Engineer: The target is Protein RKD1-like, from Pentapetalae.

Target sequence: MGYINCGMQRERTRNLTLKEIENYFHLPIEKAAKKMEFSATVVKKICRKYGLSRWPHRKIQSMEKKISNWVESLSSNDPKERARAKKEIENLQREIAKFGEGSSKLGDD

Starting minibinder: MMSEAEKEFLKRKKIFNKRKKKLMKLIKQGRRNGKYFGQLINALEELLEAFDKFEAAEKALQKERQ

Predicted starting complex, target first:
Amino acid sequence: MGYINCGMQRERTRNLTLKEIENYFHLPIEKAAKKMEFSATVVKKICRKYGLSRWPHRKIQSMEKKISNWVESLSSNDPKERARAKKEIENLQREIAKFGEGSSKLGDD
Amino acid sequence: MMSEAEKEFLKRKKIFNKRKKKLMKLIKQGRRNGKYFGQLINALEELLEAFDKFEAAEKALQKERQ
């Protein structure tokens, strides 16, 4: 049984809340971790503690592209297209707000 | 000479376009900011509000012109 880090007697940790981490969800995890002054491994560990199994950067990037497309549709001459775009943007706003409020709920679907 | 409905329509159109530009700029350039999610949520809310007011002003102008 070997300790790979037996030269490190104490790892200094900072209590990060999910609320602090979520401000960086839009960034690749390596950049987010750098800004928080932690390793990506530590950030992943904290995310798993709060029920987030996957860093959401790519999901958020996908939602941003959808927002950009629907925003163009808000300027459409067709009232039906404008109404659909508004509804889709409201749906995306709710999705993004889940990340902004944090994933403090541990029994997510 | 513009009516009050025409003035309101142009005002709301300008605000709506400004909110669109703010949101798109945030998505394109705001990623280094640690407050990005909060800013994105707020920009979306402001955009939807501006859109609703713009549509209301458009409908009022259309009704005036009937």

Analyst: All structures and binding changes here are computed by a model that predicts and assesses each variant's interface; none is measured.

Engineer: What does L48W do, in the binder's second helix?

Analyst: It is predicted to leave binding about the same. Leucine rests against target I89, while the larger tryptophan also reaches L74, K86 and E90 and hydrogen-bonds to Q93. However, binder L44 and L47 lose hydrophobic contacts, which may cancel the gain. The starting design remains the running best.

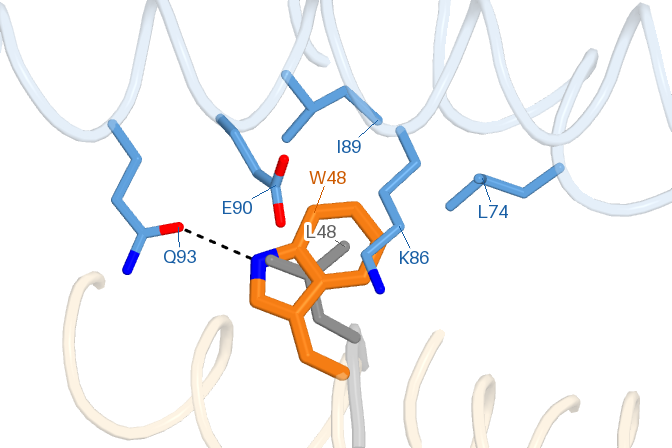
L48W among target L74, K86, I89, E90 and Q93, with the old side chain gray, the new one orange and target residues blue. Throughout, dashed lines are the polar contacts of just the one model drawn; the text follows the consensus of the predictions, so the two can differ.

Engineer: And L47G, one position earlier?

Analyst: That mutation is predicted to impair binding and is dropped. Leucine covers target V71 and L74, whereas glycine only grazes W70. The salt bridge from binder E55 to target R82 also disappears. Exposing the hydrophobic patch is a likely cost, and glycine may loosen the helix too.

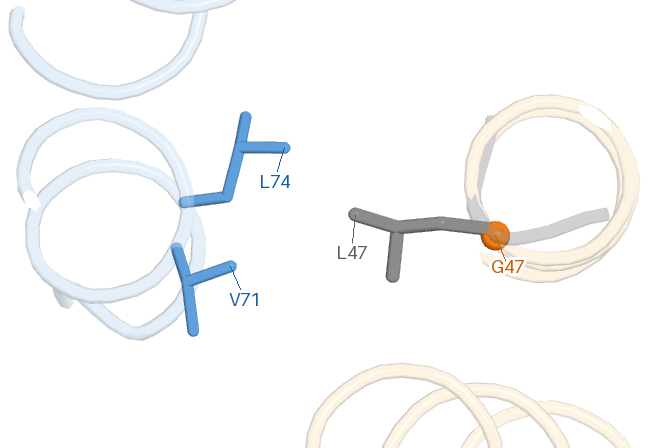
L47G beside target V71 and L74.

Engineer: How does L48Y compare with the running best?

Analyst: It is computed to be neutral and is not kept. Tyrosine retains target I89, adds K86 and E90, and hydrogen-bonds to E90. Other binder residues gain packing while E55 loses its salt bridge, so the broader contact brings no net benefit.

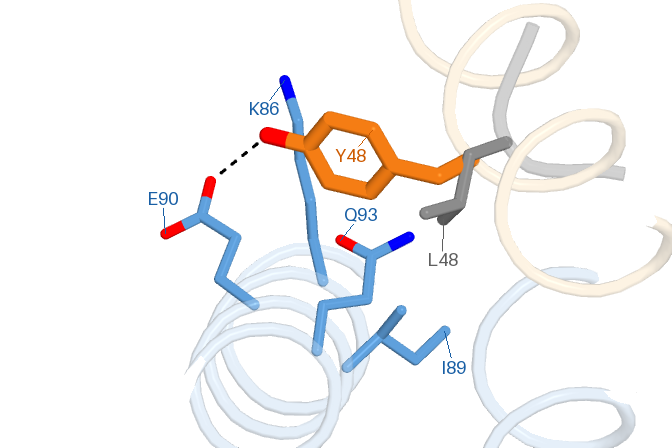
L48Y with target K86, I89, E90 and Q93.

Engineer: What about F37Y, near the start of the second helix?

Analyst: Predicted binding hardly changes, so phenylalanine stays. Both rings lie against target I60, but tyrosine trades F99 for I96. Its hydroxyl finds no hydrogen-bond partner on the target, and one hydrophobic contact seems simply to replace another.

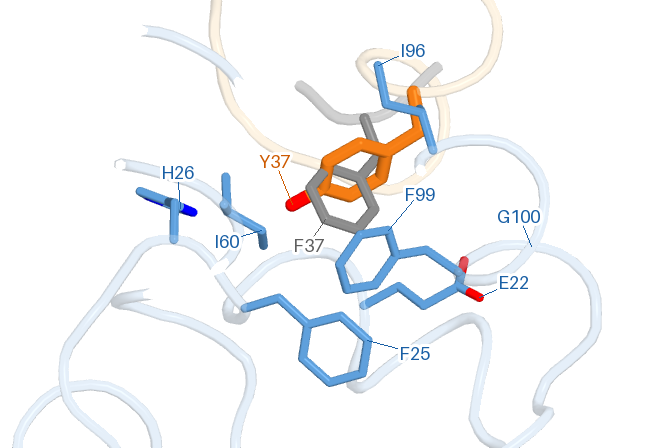
F37Y near target I60, I96 and F99.

Engineer: Farther along that helix, what comes of F51N?

Analyst: The complex is predicted to be about as stable, and the running best stands. Phenylalanine lies against target L74, R82 and K86, while the small, polar asparagine only brushes L74 and K86. New contacts may compensate: binder K20 pairs with target E72, and binder L23 and L40 reach target I67.

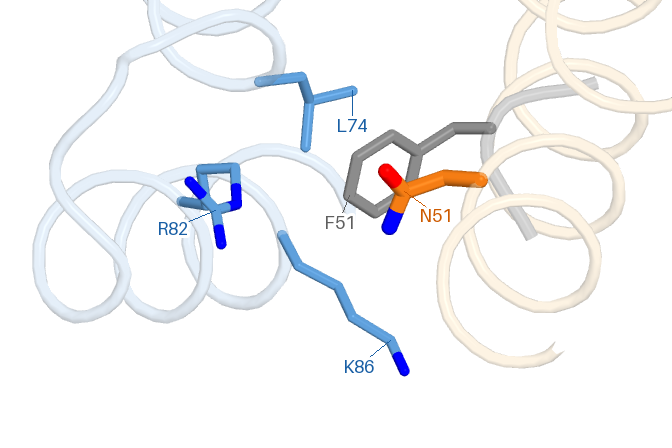
F51N beside target L74, R82 and K86.

Engineer: What does L44V+L48M+E55Q do, all in the second helix?

Analyst: Together they are computed to make little difference and are not carried forward. V44 keeps target Q93 but loses I67, and M48 adds target K86 alongside I89. Uncharged Q55 gives up the salt bridge to target R82, while binder K20 gains one with target E72. These gains and losses may balance.

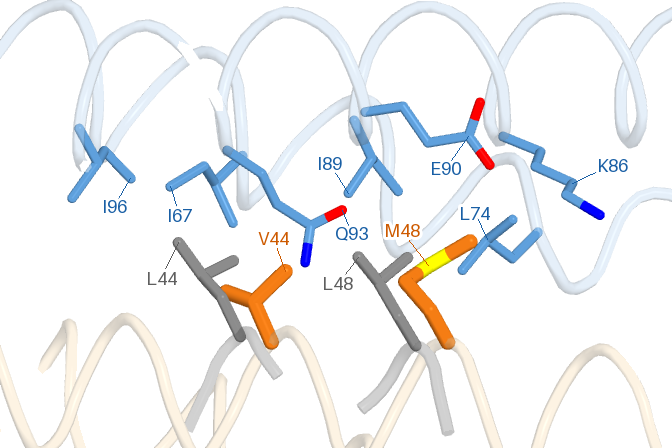
L44V and L48M with target I67, K86, I89 and Q93.

Engineer: And R31H+Y36H+F51W, spanning the loop and second helix?

Analyst: This variant is predicted to bind about as tightly, so nothing is adopted. H31 keeps the backbone hydrogen bond to target H26 and rests against it, but loses arginine's salt bridge to target E64. H36 preserves tyrosine's hydrogen bond to E64 without its packing. W51 covers the same target residues as phenylalanine.

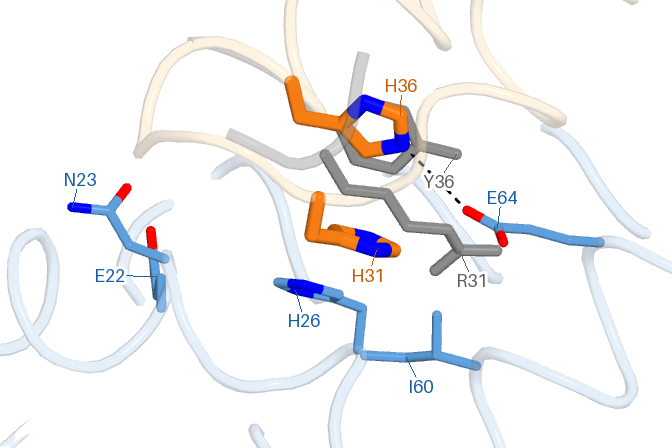
R31H and Y36H near target H26 and E64, with the old binder laid onto the new pose.

Engineer: How does F16W+I27S+I41E fare, across both helices?

Analyst: It has no clear effect on predicted binding and is set aside. W16 still meets target L74. S27 gives up packing against target E64 and I67, and E41 keeps target A97 but loses I96. Binder L23 and L40 now reach target I67, perhaps filling in for the missing isoleucine at 27.

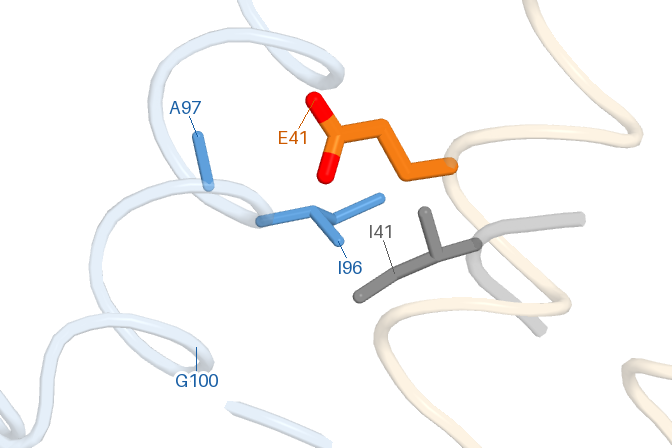
I41E beside target I96, A97 and G100.

Engineer: What about R32K+L44M+F51H, in the loop and second helix?

Analyst: The combination is predicted to improve binding and becomes the running best. Where arginine only grazes target H26, K32 lies against it and forms a salt bridge with target E64. M44 keeps leucine's contacts with target I67 and Q93 and extends to I89, L92 and I96. H51 retains target L74 and R82 but loses K86. Flexible methionine plausibly suits the hydrophobic surface between the target's helices, though this trial cannot credit any one mutation.

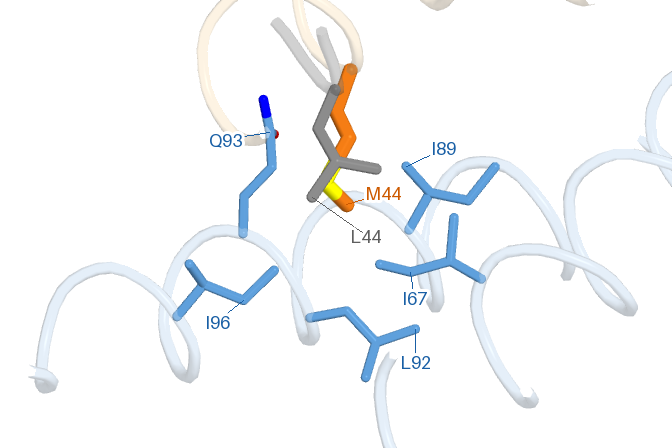
L44M among target I67, I89, L92, Q93 and I96.

Engineer: On that background, what does F37M do?

Analyst: It is predicted to stabilize the complex and is carried forward. Phenylalanine here contacts target F25, I60, I96 and F99, while methionine keeps I60 and otherwise meets H26. Elsewhere, binder L48 gains target E90, but K32 loses its salt bridge and M44 loses target I96. A flexible chain may fit better beside H26, though the contacts alone do not explain the gain.

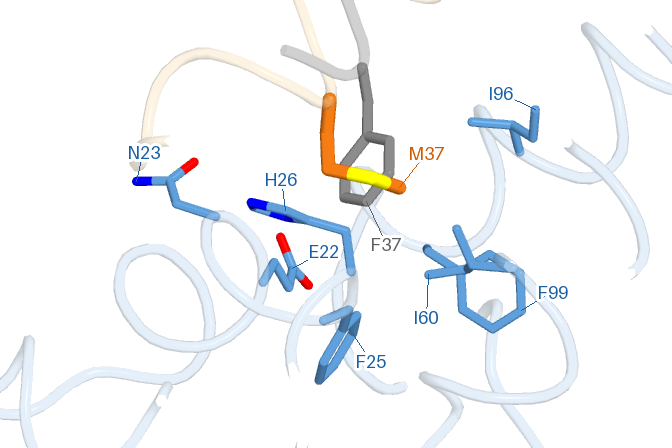
F37M with target F25, H26, I60, I96 and F99.

Engineer: What happens with H51K?

Analyst: The variant is predicted to bind more weakly, so histidine stays. In the running best it rests against target L74 and K86. Lysine keeps L74 and hydrogen-bonds to its backbone, but brings a positive charge close to target R82, and binder E55 loses its salt bridge there. Repulsion is a reasonable inference, since uncharged asparagine is tolerated at 51 in the starting design.

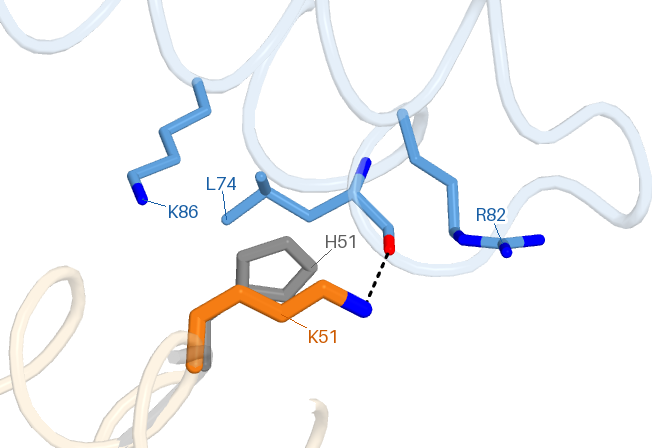
H51K beside target L74, R82 and K86.

Engineer: And N33R+L47V+E55Y, in the loop and second helix?

Analyst: That set is computed to be unfavorable and is dropped. R33 loses asparagine's backbone hydrogen bond to target H26. The shorter V47 loses target V71 and scarcely reaches L74. Y55 replaces the salt bridge to target R82 with packing and a hydrogen bond to the L74 backbone. The loss at 47 echoes L47G, but any of these mutations could contribute.

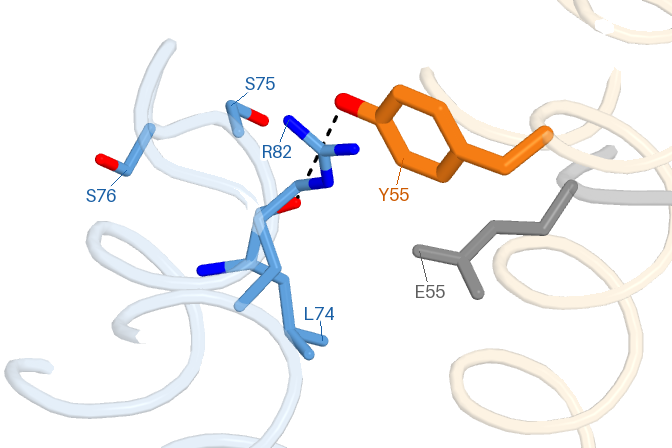
E55Y near target L74, S75, S76 and R82.

Engineer: What does L23Y+G34E+L48F give, with a mutation in each helix and the loop?

Analyst: It is predicted to impair binding severely, and the running best stands. Y23 extends beyond target I67 to V71, I89 and Q93. E34 forms a salt bridge with target K19, where glycine makes little contact, and F48 adds target K86. Yet the binder shifts, and its K32, N33 and Y36 lose contacts with target H26. The added bulk may pry the loop from its site.

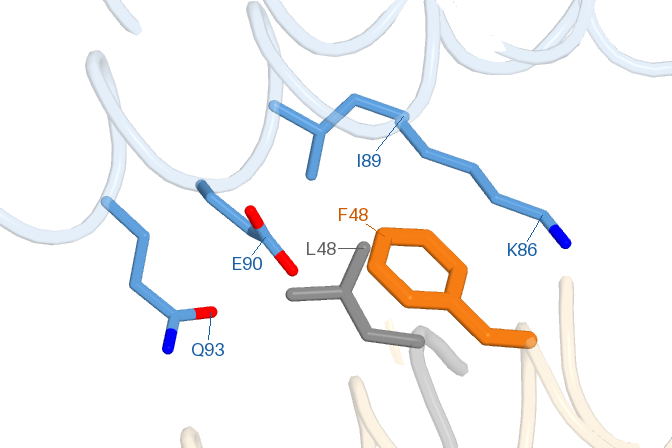
L48F with target K86, I89, E90 and Q93.

Engineer: How about K32W alone, in the loop?

Analyst: This mutation is predicted to destabilize the complex and is not kept. Lysine lies against target H26 and makes a backbone hydrogen bond to it, while tryptophan settles on target I60 instead. Binder N33 and Y36 lose H26 as well, suggesting that the large ring disrupts the whole local arrangement.

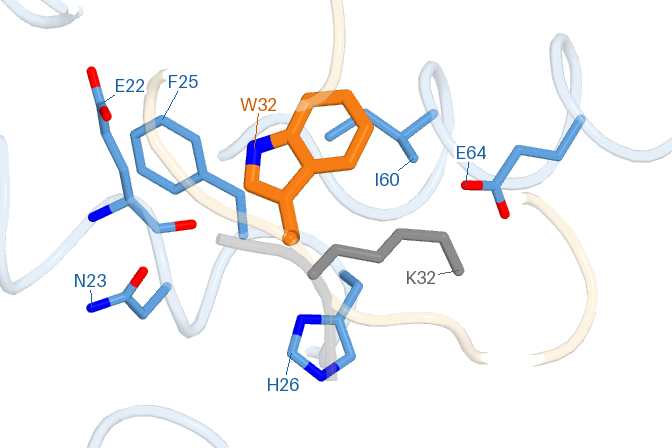
K32W near target H26, I60 and E64, with the old binder laid onto the new pose.

Engineer: What follows from N33I+I41V+E55K, in the loop and second helix?

Analyst: The result is computed to be strongly unfavorable, so all are discarded. I33 loses the backbone hydrogen bond to target H26. V41 keeps target I96 but loses A97 and the hydrogen bond to Q93. K55 puts a like charge beside target R82 in place of a salt bridge, and the binder shifts position. Repulsion and a loosened loop are both plausible causes, and this trial cannot separate them.

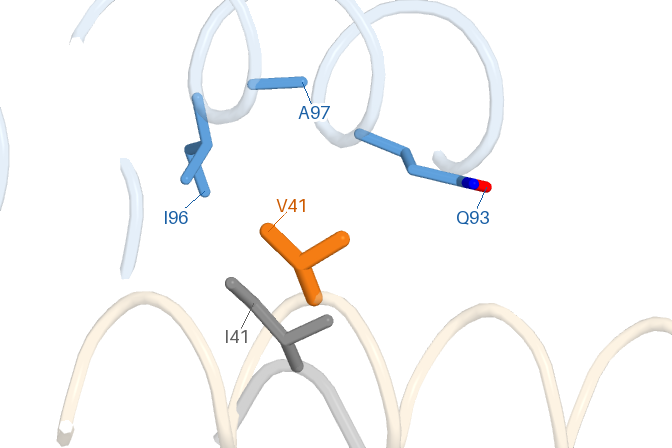
I41V beside target Q93, I96 and A97.

Engineer: What does F16Y do, in the first helix?

Analyst: Predicted binding is essentially unchanged, and phenylalanine stays. Either ring rests on target L74, and tyrosine adds a hydrogen bond to target S75. That bond may only repay the cost of taking the hydroxyl out of water.

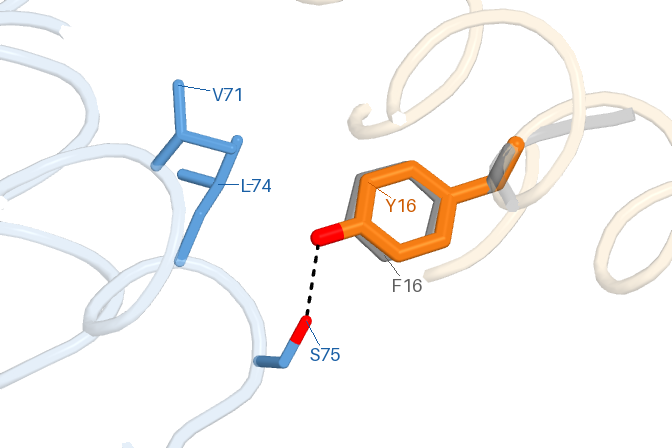
F16Y with target V71, L74 and S75.

Engineer: And E55N by itself?

Analyst: It is computed to be neutral, so the running best keeps glutamate. Asparagine loses the salt bridge to target R82, but binder E58 forms one instead. A neighboring acid can apparently take over the job.

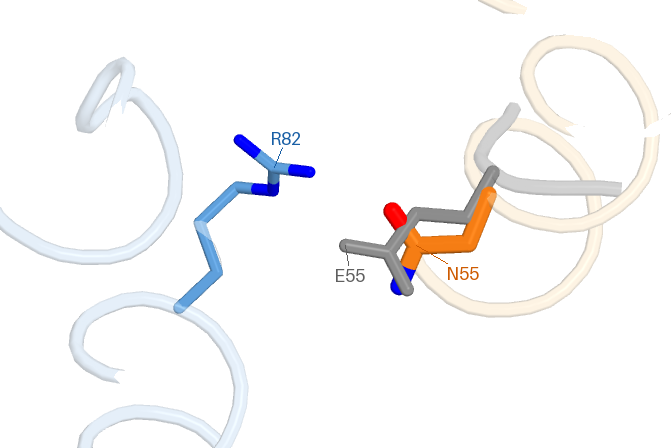
E55N beside target R82.

Engineer: How does G34D+E45G+L48F turn out, in the loop and second helix?

Analyst: This variant is predicted to bind more weakly and is dropped. D34 gains packing against target Y24, and F48 adds target Q93 to I89 and E90. G45 loses glutamate's hydrogen bond to Q93, and binder L47 slips off target V71. Those losses, or glycine's flexibility within a helix, may outweigh the gains.

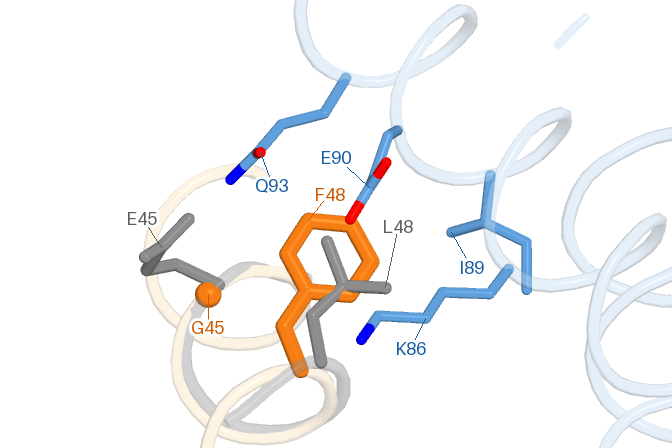
E45G and L48F near target K86, I89, E90 and Q93.

Engineer: What about Y36Q, early in the second helix?

Analyst: It is predicted to impair binding, so tyrosine stays. Tyrosine lies against target H26 and E64 and hydrogen-bonds to E64, whereas glutamine holds no lasting contact. Binder K32 and M37 also lose their packing against H26, so the ring probably helps organize its neighbors.

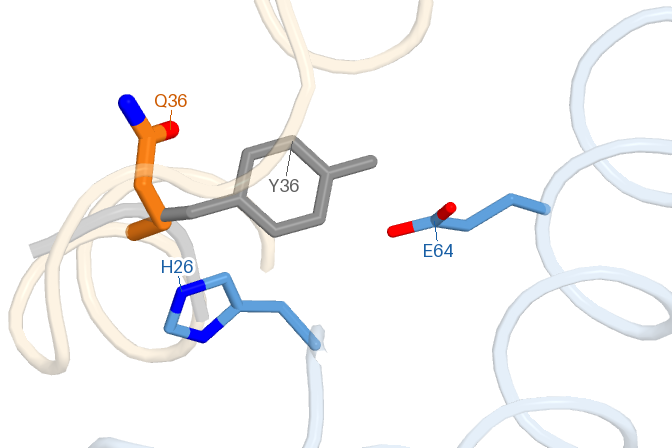
Y36Q with target H26 and E64.

Engineer: Which design is best overall?

Analyst: The one carrying R32K+F37M+L44M+F51H. It is predicted to bind far more tightly than the start, with a confidently modelled interface.

Final sequence: MMSEAEKEFLKRKKIFNKRKKKLMKLIKQGRKNGKYMGQLINAMEELLEAHDKFEAAEKALQKERQ

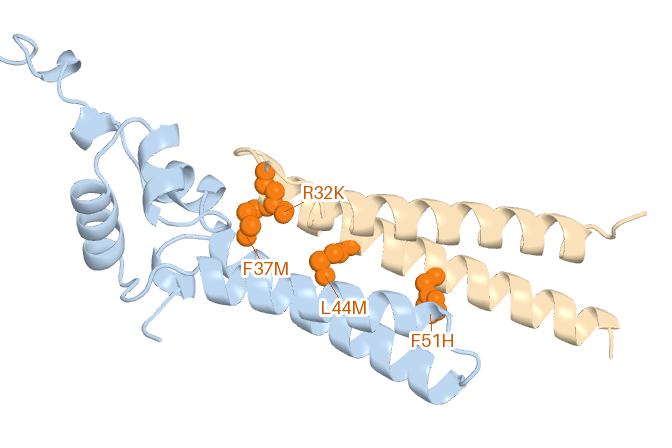
The whole final complex, with the target pale blue, the binder pale orange and side chains that differ from the start as orange spheres.

Engineer: What does this target want from a binder?

Analyst: The predictions favor a hydrophobic face along the target's helices and a closely fitted loop at target H26. On the binder's first helix, F16, L23, M24 and I27 cover the stretch containing target I67, V71 and L74. On the second, position 47 favors leucine's reach to V71 and L74, while L40 and I41 cover target I96. Methionine is favored at 37 and belongs to a favorable combination at 44. Around target H26 and E64, the predictions favor keeping the backbone hydrogen bonds of binder K32 and N33, with a hydrogen-bonding ring at 36.

They disfavor positive charge at binder 51, and probably 55, near target R82, where an acid at 55 or 58 can pair instead. Larger rings at 48 and an extra hydroxyl at 16 or 37 bring no predicted gain. The predictions also argue against glycine at 47, tryptophan at 32 and glutamine at 36, and above all against combinations that shift the binder and loosen its hold on target H26.